Substitutions in a nanobody against a Micromonospora flavin reductase

The target is a flavin reductase from Micromonospora, possibly just one domain of it: MSRPPRPHEPMRPLWRCRACGAQWPCQPARLSLLVQYRHDRAGLLVYLATVMSEAAAQLGQLGGPVRPAELTERFLTWARARD

The starting binder is a nanobody, numbered sequentially rather than by an antibody scheme: EVQLVESGGGLVQPGGSLRLSCAASGRTDSIFIQAWFRQAPGQEREFVAGILVGFGILLYADSVRGRFTNSRDNSKNTLYLQMNSLRAEDTAVYYCAAIVARDAVYYRASSAVDYWGQGTLVTVSS

Backbone model:
Amino acid sequence: MSRPPRPHEPMRPLWRCRACGAQWPCQPARLSLLVQYRHDRAGLLVYLATVMSEAAAQLGQLGGPVRPAELTERFLTWARARD
Amino acid sequence: EVQLVESGGGLVQPGGSLRLSCAASGRTDSIFIQAWFRQAPGQEREFVAGILVGFGILLYADSVRGRFTNSRDNSKNTLYLQMNSLRAEDTAVYYCAAIVARDAVYYRASSAVDYWGQGTLVTVSS
């Protein structure tokens, strides 16, 4: 009997993926979110902006560099429509 | 606290245009989403259009997409709604809304709104 794989969810406060250890959102998480929100791209962008704000605060508390452009690329750019 | 003041409502013929303004004051740096909702007689308030402040991401209800254009002057903390190709079903009181909660995934629901304006009446009639 095979176990289901770990979900690709963020591990707070470092914001790394619980399943693969990459920076969240990792590629599997991005694909899952695009499928989940395939009919609501605006809702996806609002959600991602919400979690980006949380991540910025938590990563800043840990003393790491918190650069807005890098956070935008990490959390939002891949989800915007191609136009 | 945030204060919102709408202006620009009025009477317009079908196919016409109107531009609404919403000036925000007070703790405007706390605004996550500034938006327009509308309420027709006998109906619930419904989301029309909005903007993620700071990100410039525009949000539209399907019923107005392509006809209404949302924009914000961040230096004046003023949200604008350009309404084109107006129809009778656009007749409503239009409310400016501010959402300050950063977990506002349900931003289209009136229950997510933290601050409301007084509203401005738009009537589309022959």
């Amino acid at each position: 009997m095979s176990r289901p794989p770990r979900p690709h969810e963020p591990m707070r406060p470092l914001w790394r993926c619980r399943a693969c250890g990459a920076q969240w959102p990792c590629q599997p998480a991005r694909l899952s979110l695009l499928v989940q929100y395939r009919h609501d791209r605006a809702g996806l962008l609002v959600y991602l902006a919400t979690v980006m704000s949380e991540a910025a605060a938590q990563l800043g508390q840990l003393g790491g560099p918190v650069r807005p452009a890098e956070l935008t690329e990490r959390f939002l750019t891949w989800a915007r429509a191609r136009d | 606290e945030v204060q919102l003041v709408e202006s620009g409502g009025g009477l317009v013929q079908p196919g016409g245009s109107l531009r609404l303004s919403c000036a925000a004051s007070g703790r405007t740096d706390s605004i996550f989403i500034q938006a327009w909702f509308r309420q027709a007689p006998g109906q619930e308030r419904e989301f029309v259009a909005g903007i993620l402040v700071g990100f410039g991401i525009l949000l539209y209800a399907d019923s107005v997409r392509g006809r209404f254009t949302n924009s914000r002057d961040n230096s004046k903390n003023t949200l604008y709604l350009q309404m084109n190709s107006l129809r009778a079903e656009d007749t409503a009181v239009y409310y400016c809304a501010a959402i300050v909660a950063r977990d506002a995934v349900y931003y289209r629901a009136s229950s997510a709104v933290d601050y409301w304006g007084q509203g401005t009446l738009v009537t589309v009639s022959s």

The site is a largely nonpolar helical surface running from the target's Ala42 to Ser53, with Leu76 nearby and Asp40 and Arg80 in loops. The nanobody meets it with Phe32 in CDR1, Leu52, Phe55, Ile57 and Leu59 in CDR2, and Arg102, Tyr107 and Arg108 in CDR3. All structures here are modeled, and every effect on binding is a prediction, not a measurement. Each design modifies the best one so far, called the reference.

We begin with Y107F, which removes the hydroxyl from a ring resting on the target's Val46. It has no appreciable effect on predicted binding, so the reference stands. Phe107 keeps that contact and adds the target's Ala42, suggesting that the hydroxyl is dispensable.

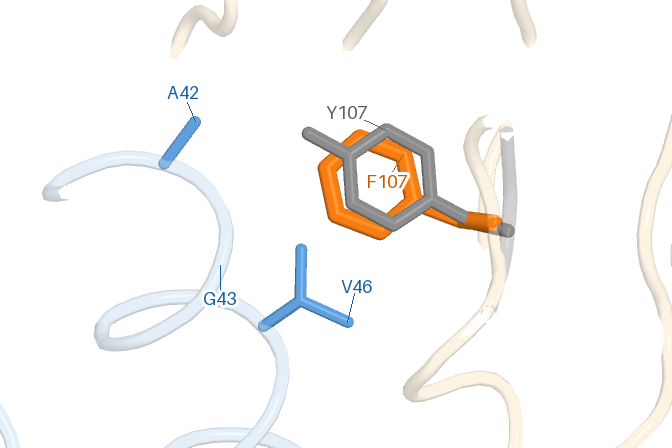
Y107F near the target's Ala42, Gly43 and Val46, with the old side chain gray, the new one orange and target residues blue. The close-ups each come from a single predicted structure, whose polar contacts are dashed; only those that persist from model to model count as bonds in the text.

L52Y enlarges another residue that leans on the target's Val46. The computed verdict is strongly destabilizing. No reliable binding pose emerges, probably because tyrosine is too bulky here.

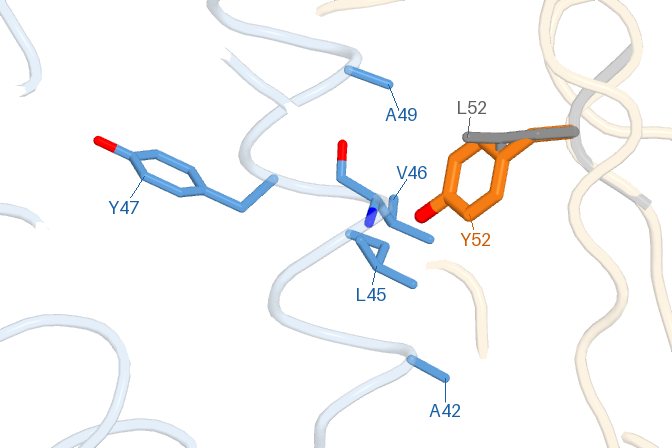
L52Y, overlaid on the reference pose, near the target's Leu45, Val46 and Ala49.

The next design combines F55Y, A101I, Y106R and Y107F. Phe55 lies against the target's Ala49, Met52 and Leu76, and Tyr107 against Val46, while Ala101 and Tyr106 make no lasting contact. This variant is predicted to bind better and becomes the reference. Tyr55 retains Met52 and Leu76, Phe107 spreads over Ala42, Gly43 and Val46, and residues 101 and 106 remain out of steady contact. The binder's Phe32 and Ala104 also reach Val46, though Arg102 loses its backbone hydrogen bond to the target's Thr50. Broader nonpolar packing may explain the gain, but no single substitution can claim it.

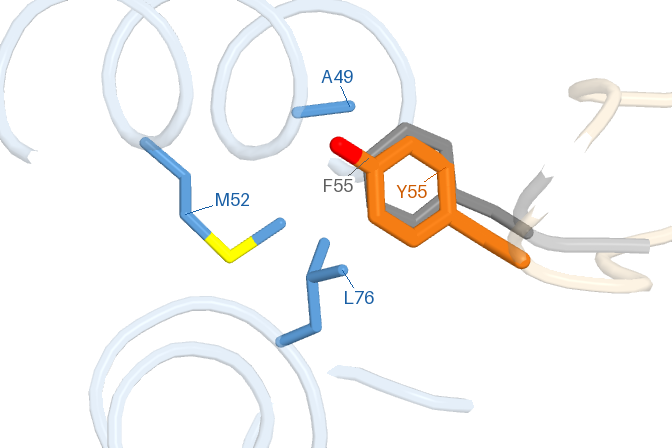
F55Y beside the target's Ala49, Met52 and Leu76.

F32Y and Y55W alter the rings covering the target's Val46 and Ala49, and its Met52 and Leu76, respectively. Predicted affinity is lower than the reference's. Trp55 keeps the same partners, but Tyr32 trades its packing for a hydrogen bond to the target's Thr50 backbone, and the binder's Ala104 leaves Val46. The polar bond may not repay the lost packing, though either substitution could be responsible.

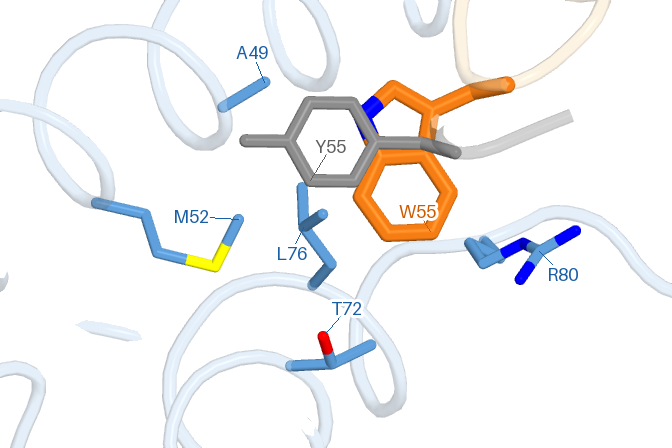
Y55W among the target's Ala49, Met52, Leu76 and Arg80.

V100A trims a CDR3 residue with no steady hold on the target. The modeled complex strengthens, and this becomes the reference. Ala100 makes no steady contact either, but Phe32 and Ile101 now settle on the target's Thr50, while Phe32 and Ala104 release Val46 and Leu52 releases Ala49. The benefit is probably indirect, with the smaller residue letting the loops reseat.

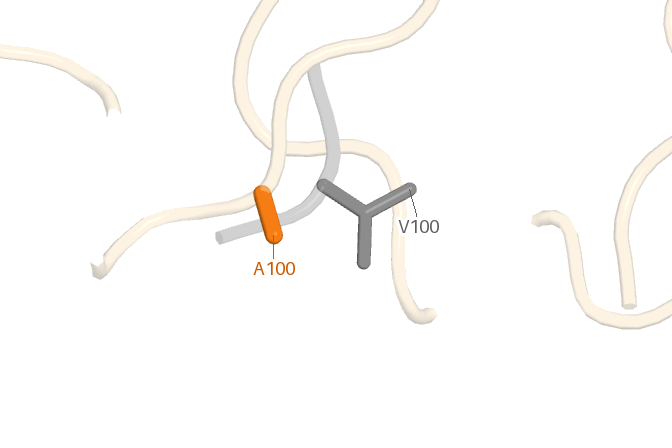
V100A, with no target residue near enough to draw.

I101Y puts a ring where isoleucine meets the target's Thr50. It weakens predicted binding. Tyr101 keeps Thr50 and adds Ser53, so the contacts alone do not explain the loss.

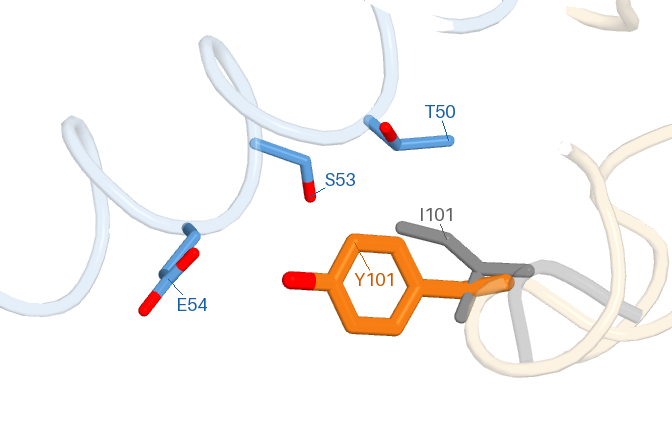
I101Y near the target's Thr50, Ser53 and Glu54.

F32L replaces the ring lying across the target's Ala49 and Thr50. The model finds this strongly destabilizing. The binder adopts a different pose, with Leu32 on Thr50 and Ser53. A flat ring may be needed to seat CDR1 over Ala49.

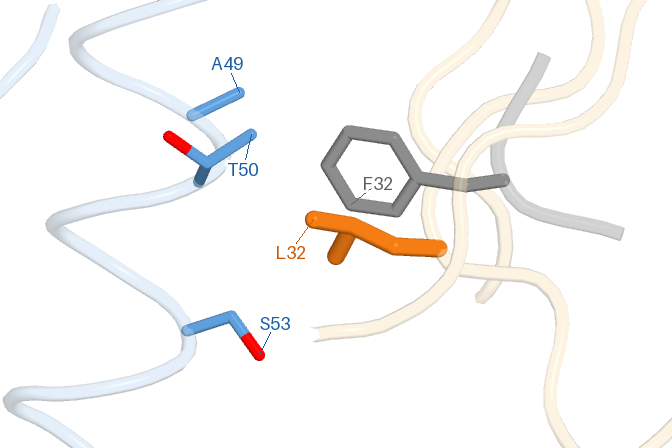
F32L beside the target's Ala49, Thr50 and Ser53.

L52V shortens a side chain touching the target's Val46, while V105L lengthens one that only grazes Val46, Tyr47 and Thr50. The pair is expected to leave the nanobody better able to bind, and both pass into the reference. Val52 makes only glancing contact, but Leu105 packs against Val46 and Tyr47. Tyr55 gives up the target's Leu76 and gains a backbone hydrogen bond with Arg80. Leucine's reach plausibly helps, although neither substitution is tested alone.

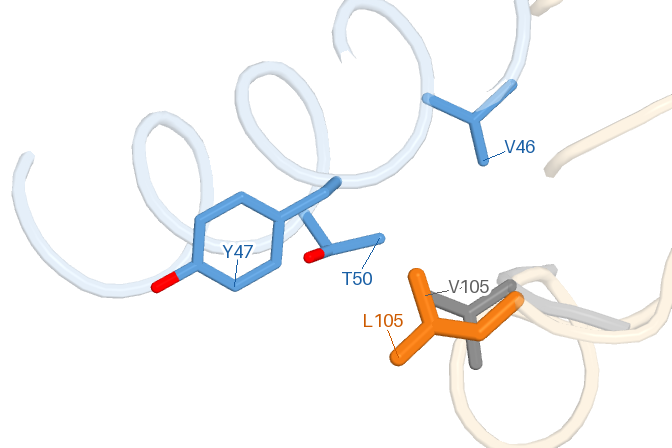
V105L near the target's Val46, Tyr47 and Thr50.

F107L exchanges the ring on the target's Val46 for a branched chain. Predicted affinity is far lower. The pose changes, and Leu107 merely brushes the target's Tyr37. Since tyrosine and phenylalanine both serve here, the aromatic ring seems to matter.

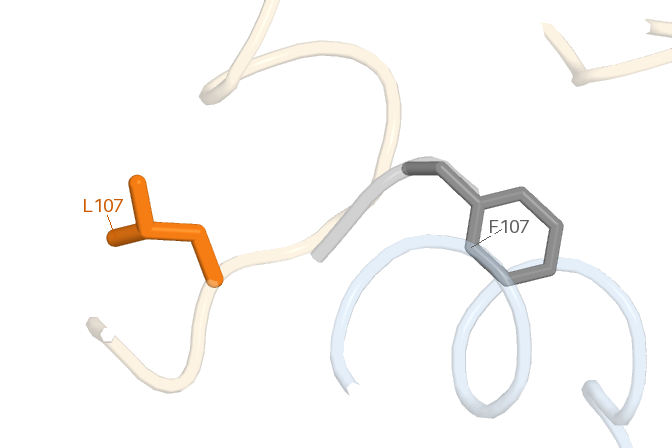
F107L, with the reference overlaid on the variant's pose and no target residue near enough to draw.

Next come G56L, I57T, F107W and R108N. Gly56 skims the target's Arg80, Ile57 rests on Leu45, Phe107 covers Val46, and Arg108 forms a salt bridge with Asp40. The modeled complex weakens greatly, with no dependable pose. Losing both a nonpolar contact and a charge pair could account for this, but the causes cannot be separated.

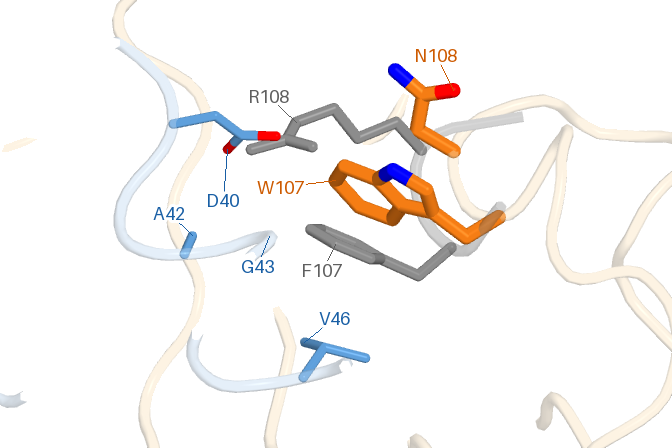
F107W and R108N, overlaid on the reference pose, near the target's Asp40, Ala42, Gly43 and Val46.

F32Y, I33R, I101N and R108N change the residues that contact the target's Ala49 and Thr50, Val46, Thr50, and Asp40, respectively. Together they sharply weaken predicted binding, and no convincing pose is found. Polar groups are costly to bury on a nonpolar surface, which may compound the removal of Asp40's partner.

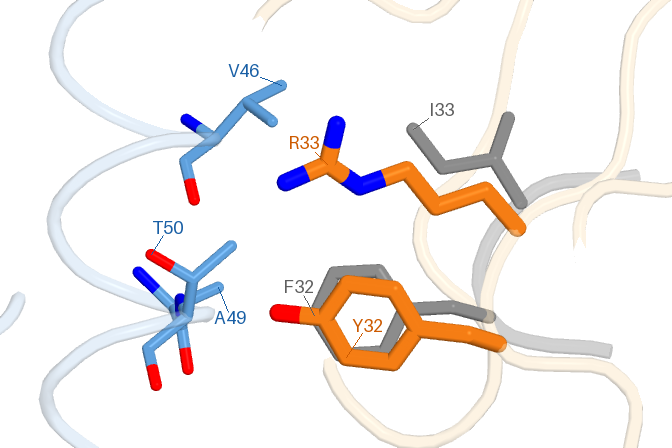
F32Y and I33R, overlaid on the reference pose, near the target's Val46, Ala49 and Thr50.

Another design combines Y55L, G56P, L59F and F107L. Tyr55 engages the target's Ala49, Met52 and Arg80, Gly56 skims Arg80, Leu59 lies on Ala42 and Val46, and Phe107 covers Val46. The computed result is severely destabilizing, leaving no trustworthy pose. F107L is damaging alone, so the other substitutions cannot be judged.

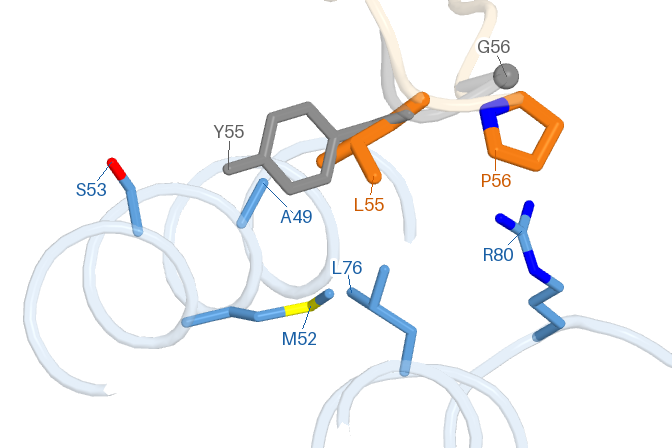
Y55L and G56P, overlaid on the reference pose, near the target's Ala49, Met52, Leu76 and Arg80.

G56W adds a large side chain where glycine hardly touches the target's Arg80. The variant is expected to bind about as well, and the reference is retained. Trp56 makes a backbone hydrogen bond with Arg80, but its ring finds no packing partner, which may explain why the bulk matters little.

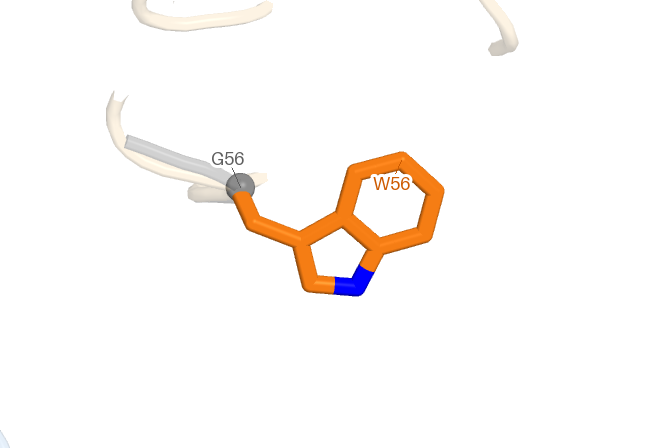
G56W, with no target residue near enough to draw.

F32W enlarges the ring over the target's Ala49 and Thr50. Predicted affinity is lower. Trp32 keeps both, adds Ser53 and hydrogen bonds to Thr50. The contacts do not explain the decline, a reminder that touching more need not mean fitting better.

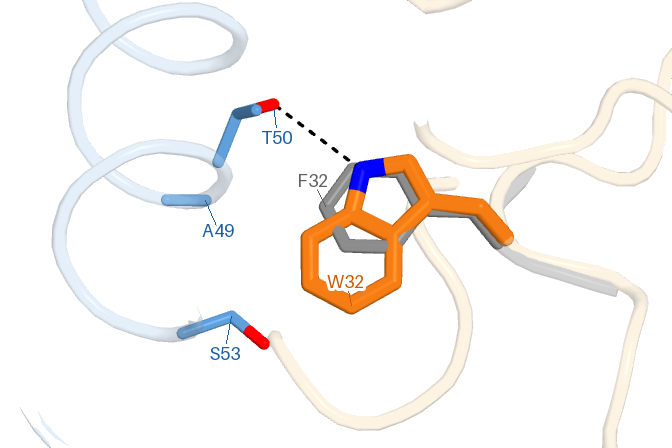
F32W beside the target's Ala49, Thr50 and Ser53.

L59G removes the side chain lying on the target's Ala42 and Val46. The modeled complex weakens. Gly59 has no lasting contact and the pose shifts, pulling Tyr55 from the target's Ala49 and Arg80, and Leu105 from Val46. Leu59 apparently helps position the wider interface.

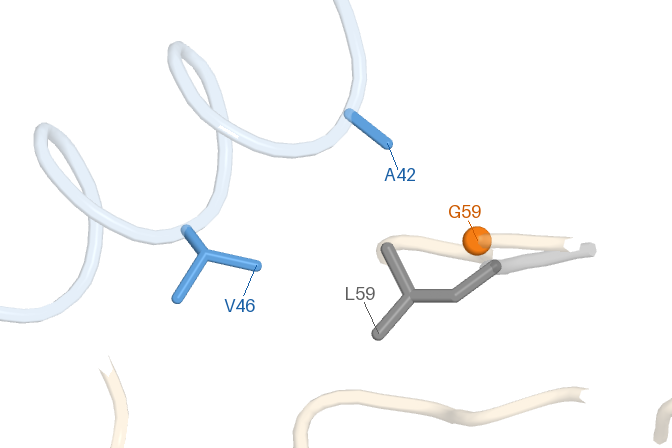
L59G near the target's Ala42 and Val46.

F32L, L105W, F107L and R108N replace the residues meeting the target's Ala49 and Thr50, Val46 and Tyr47, Val46, and Asp40, respectively. They greatly weaken predicted binding. In a shifted pose, Leu32 keeps its partners, but the other new residues only graze the target, and Tyr55 and Ile57 lose contacts. Both leucine substitutions are harmful alone, so they may be explanation enough.

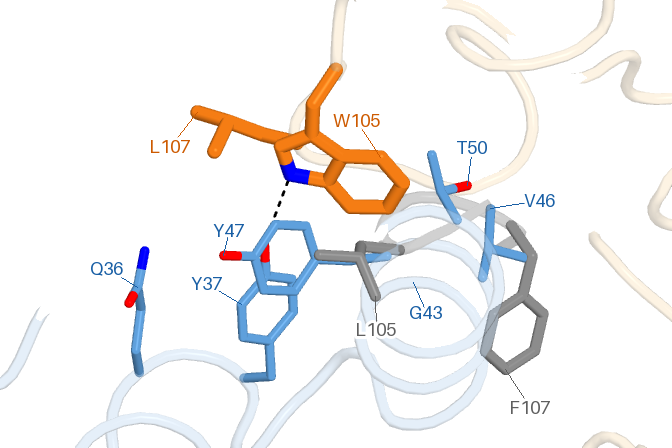
L105W and F107L, with the reference overlaid on the variant's pose, near the target's Tyr37, Val46, Tyr47 and Thr50.

I101L moves the branch point of the side chain on the target's Thr50. The model rates it strongly destabilizing. Leu101 only brushes the target's Ser53, and the binder slides, taking Tyr55 off Ala49 and Arg80, and Ile57 off Leu45. With tyrosine also disfavored, isoleucine's branching close to the backbone may be what suits this spot.

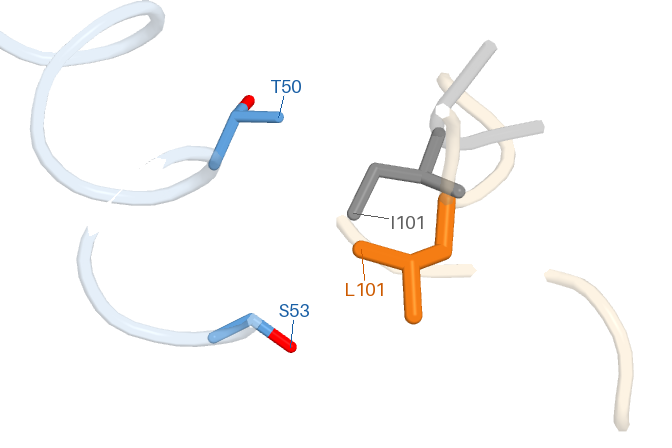
I101L near the target's Thr50 and Ser53.

F32G strips the ring from the target's Ala49 and Thr50, while R108K changes the cation paired with Asp40. The nanobody is predicted to be far less able to bind. The pose shifts, Gly32 scarcely reaches the target's Ser53, and Lys108 has no steady partner. The missing ring could suffice, so lysine's own effect remains uncertain.

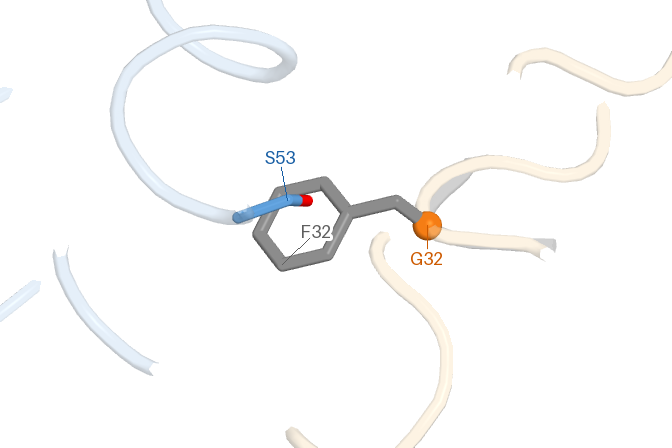
F32G, with the reference overlaid on the variant's pose, near the target's Ser53.

The best design carries L52V, F55Y, V100A, A101I, V105L, Y106R and Y107F. It has a confidently modeled interface and is predicted to bind far better than the start: EVQLVESGGGLVQPGGSLRLSCAASGRTDSIFIQAWFRQAPGQEREFVAGIVVGYGILLYADSVRGRFTNSRDNSKNTLYLQMNSLRAEDTAVYYCAAIAIRDALRFRASSAVDYWGQGTLVTVSS

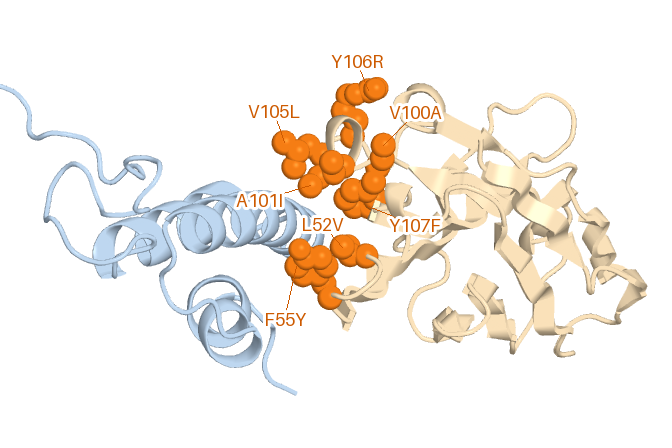
The final complex, with the target pale blue, the binder pale orange and side chains that differ from the start as orange spheres.

For this target, the predictions favor closely fitted nonpolar side chains along the helix. The target's Val46 is the hub, surrounded by the binder's Ile33, Leu59, Leu105 and aromatic residue 107. Phenylalanine is preferred at binder position 32, over Ala49 and Thr50, and isoleucine at 101, against Thr50. Tyr55 covers the target's Ala49 and Met52, Ile57 meets Leu45, and Arg108 pairs with Asp40, although that salt bridge is never tested in isolation. A small residue is favored at binder position 100, while 56 tolerates bulk without gain. The predictions argue against tyrosine at 52, leucine at 32, 101 or 107, larger rings at 32 or 101, glycine at 59, and making several packing residues polar at once.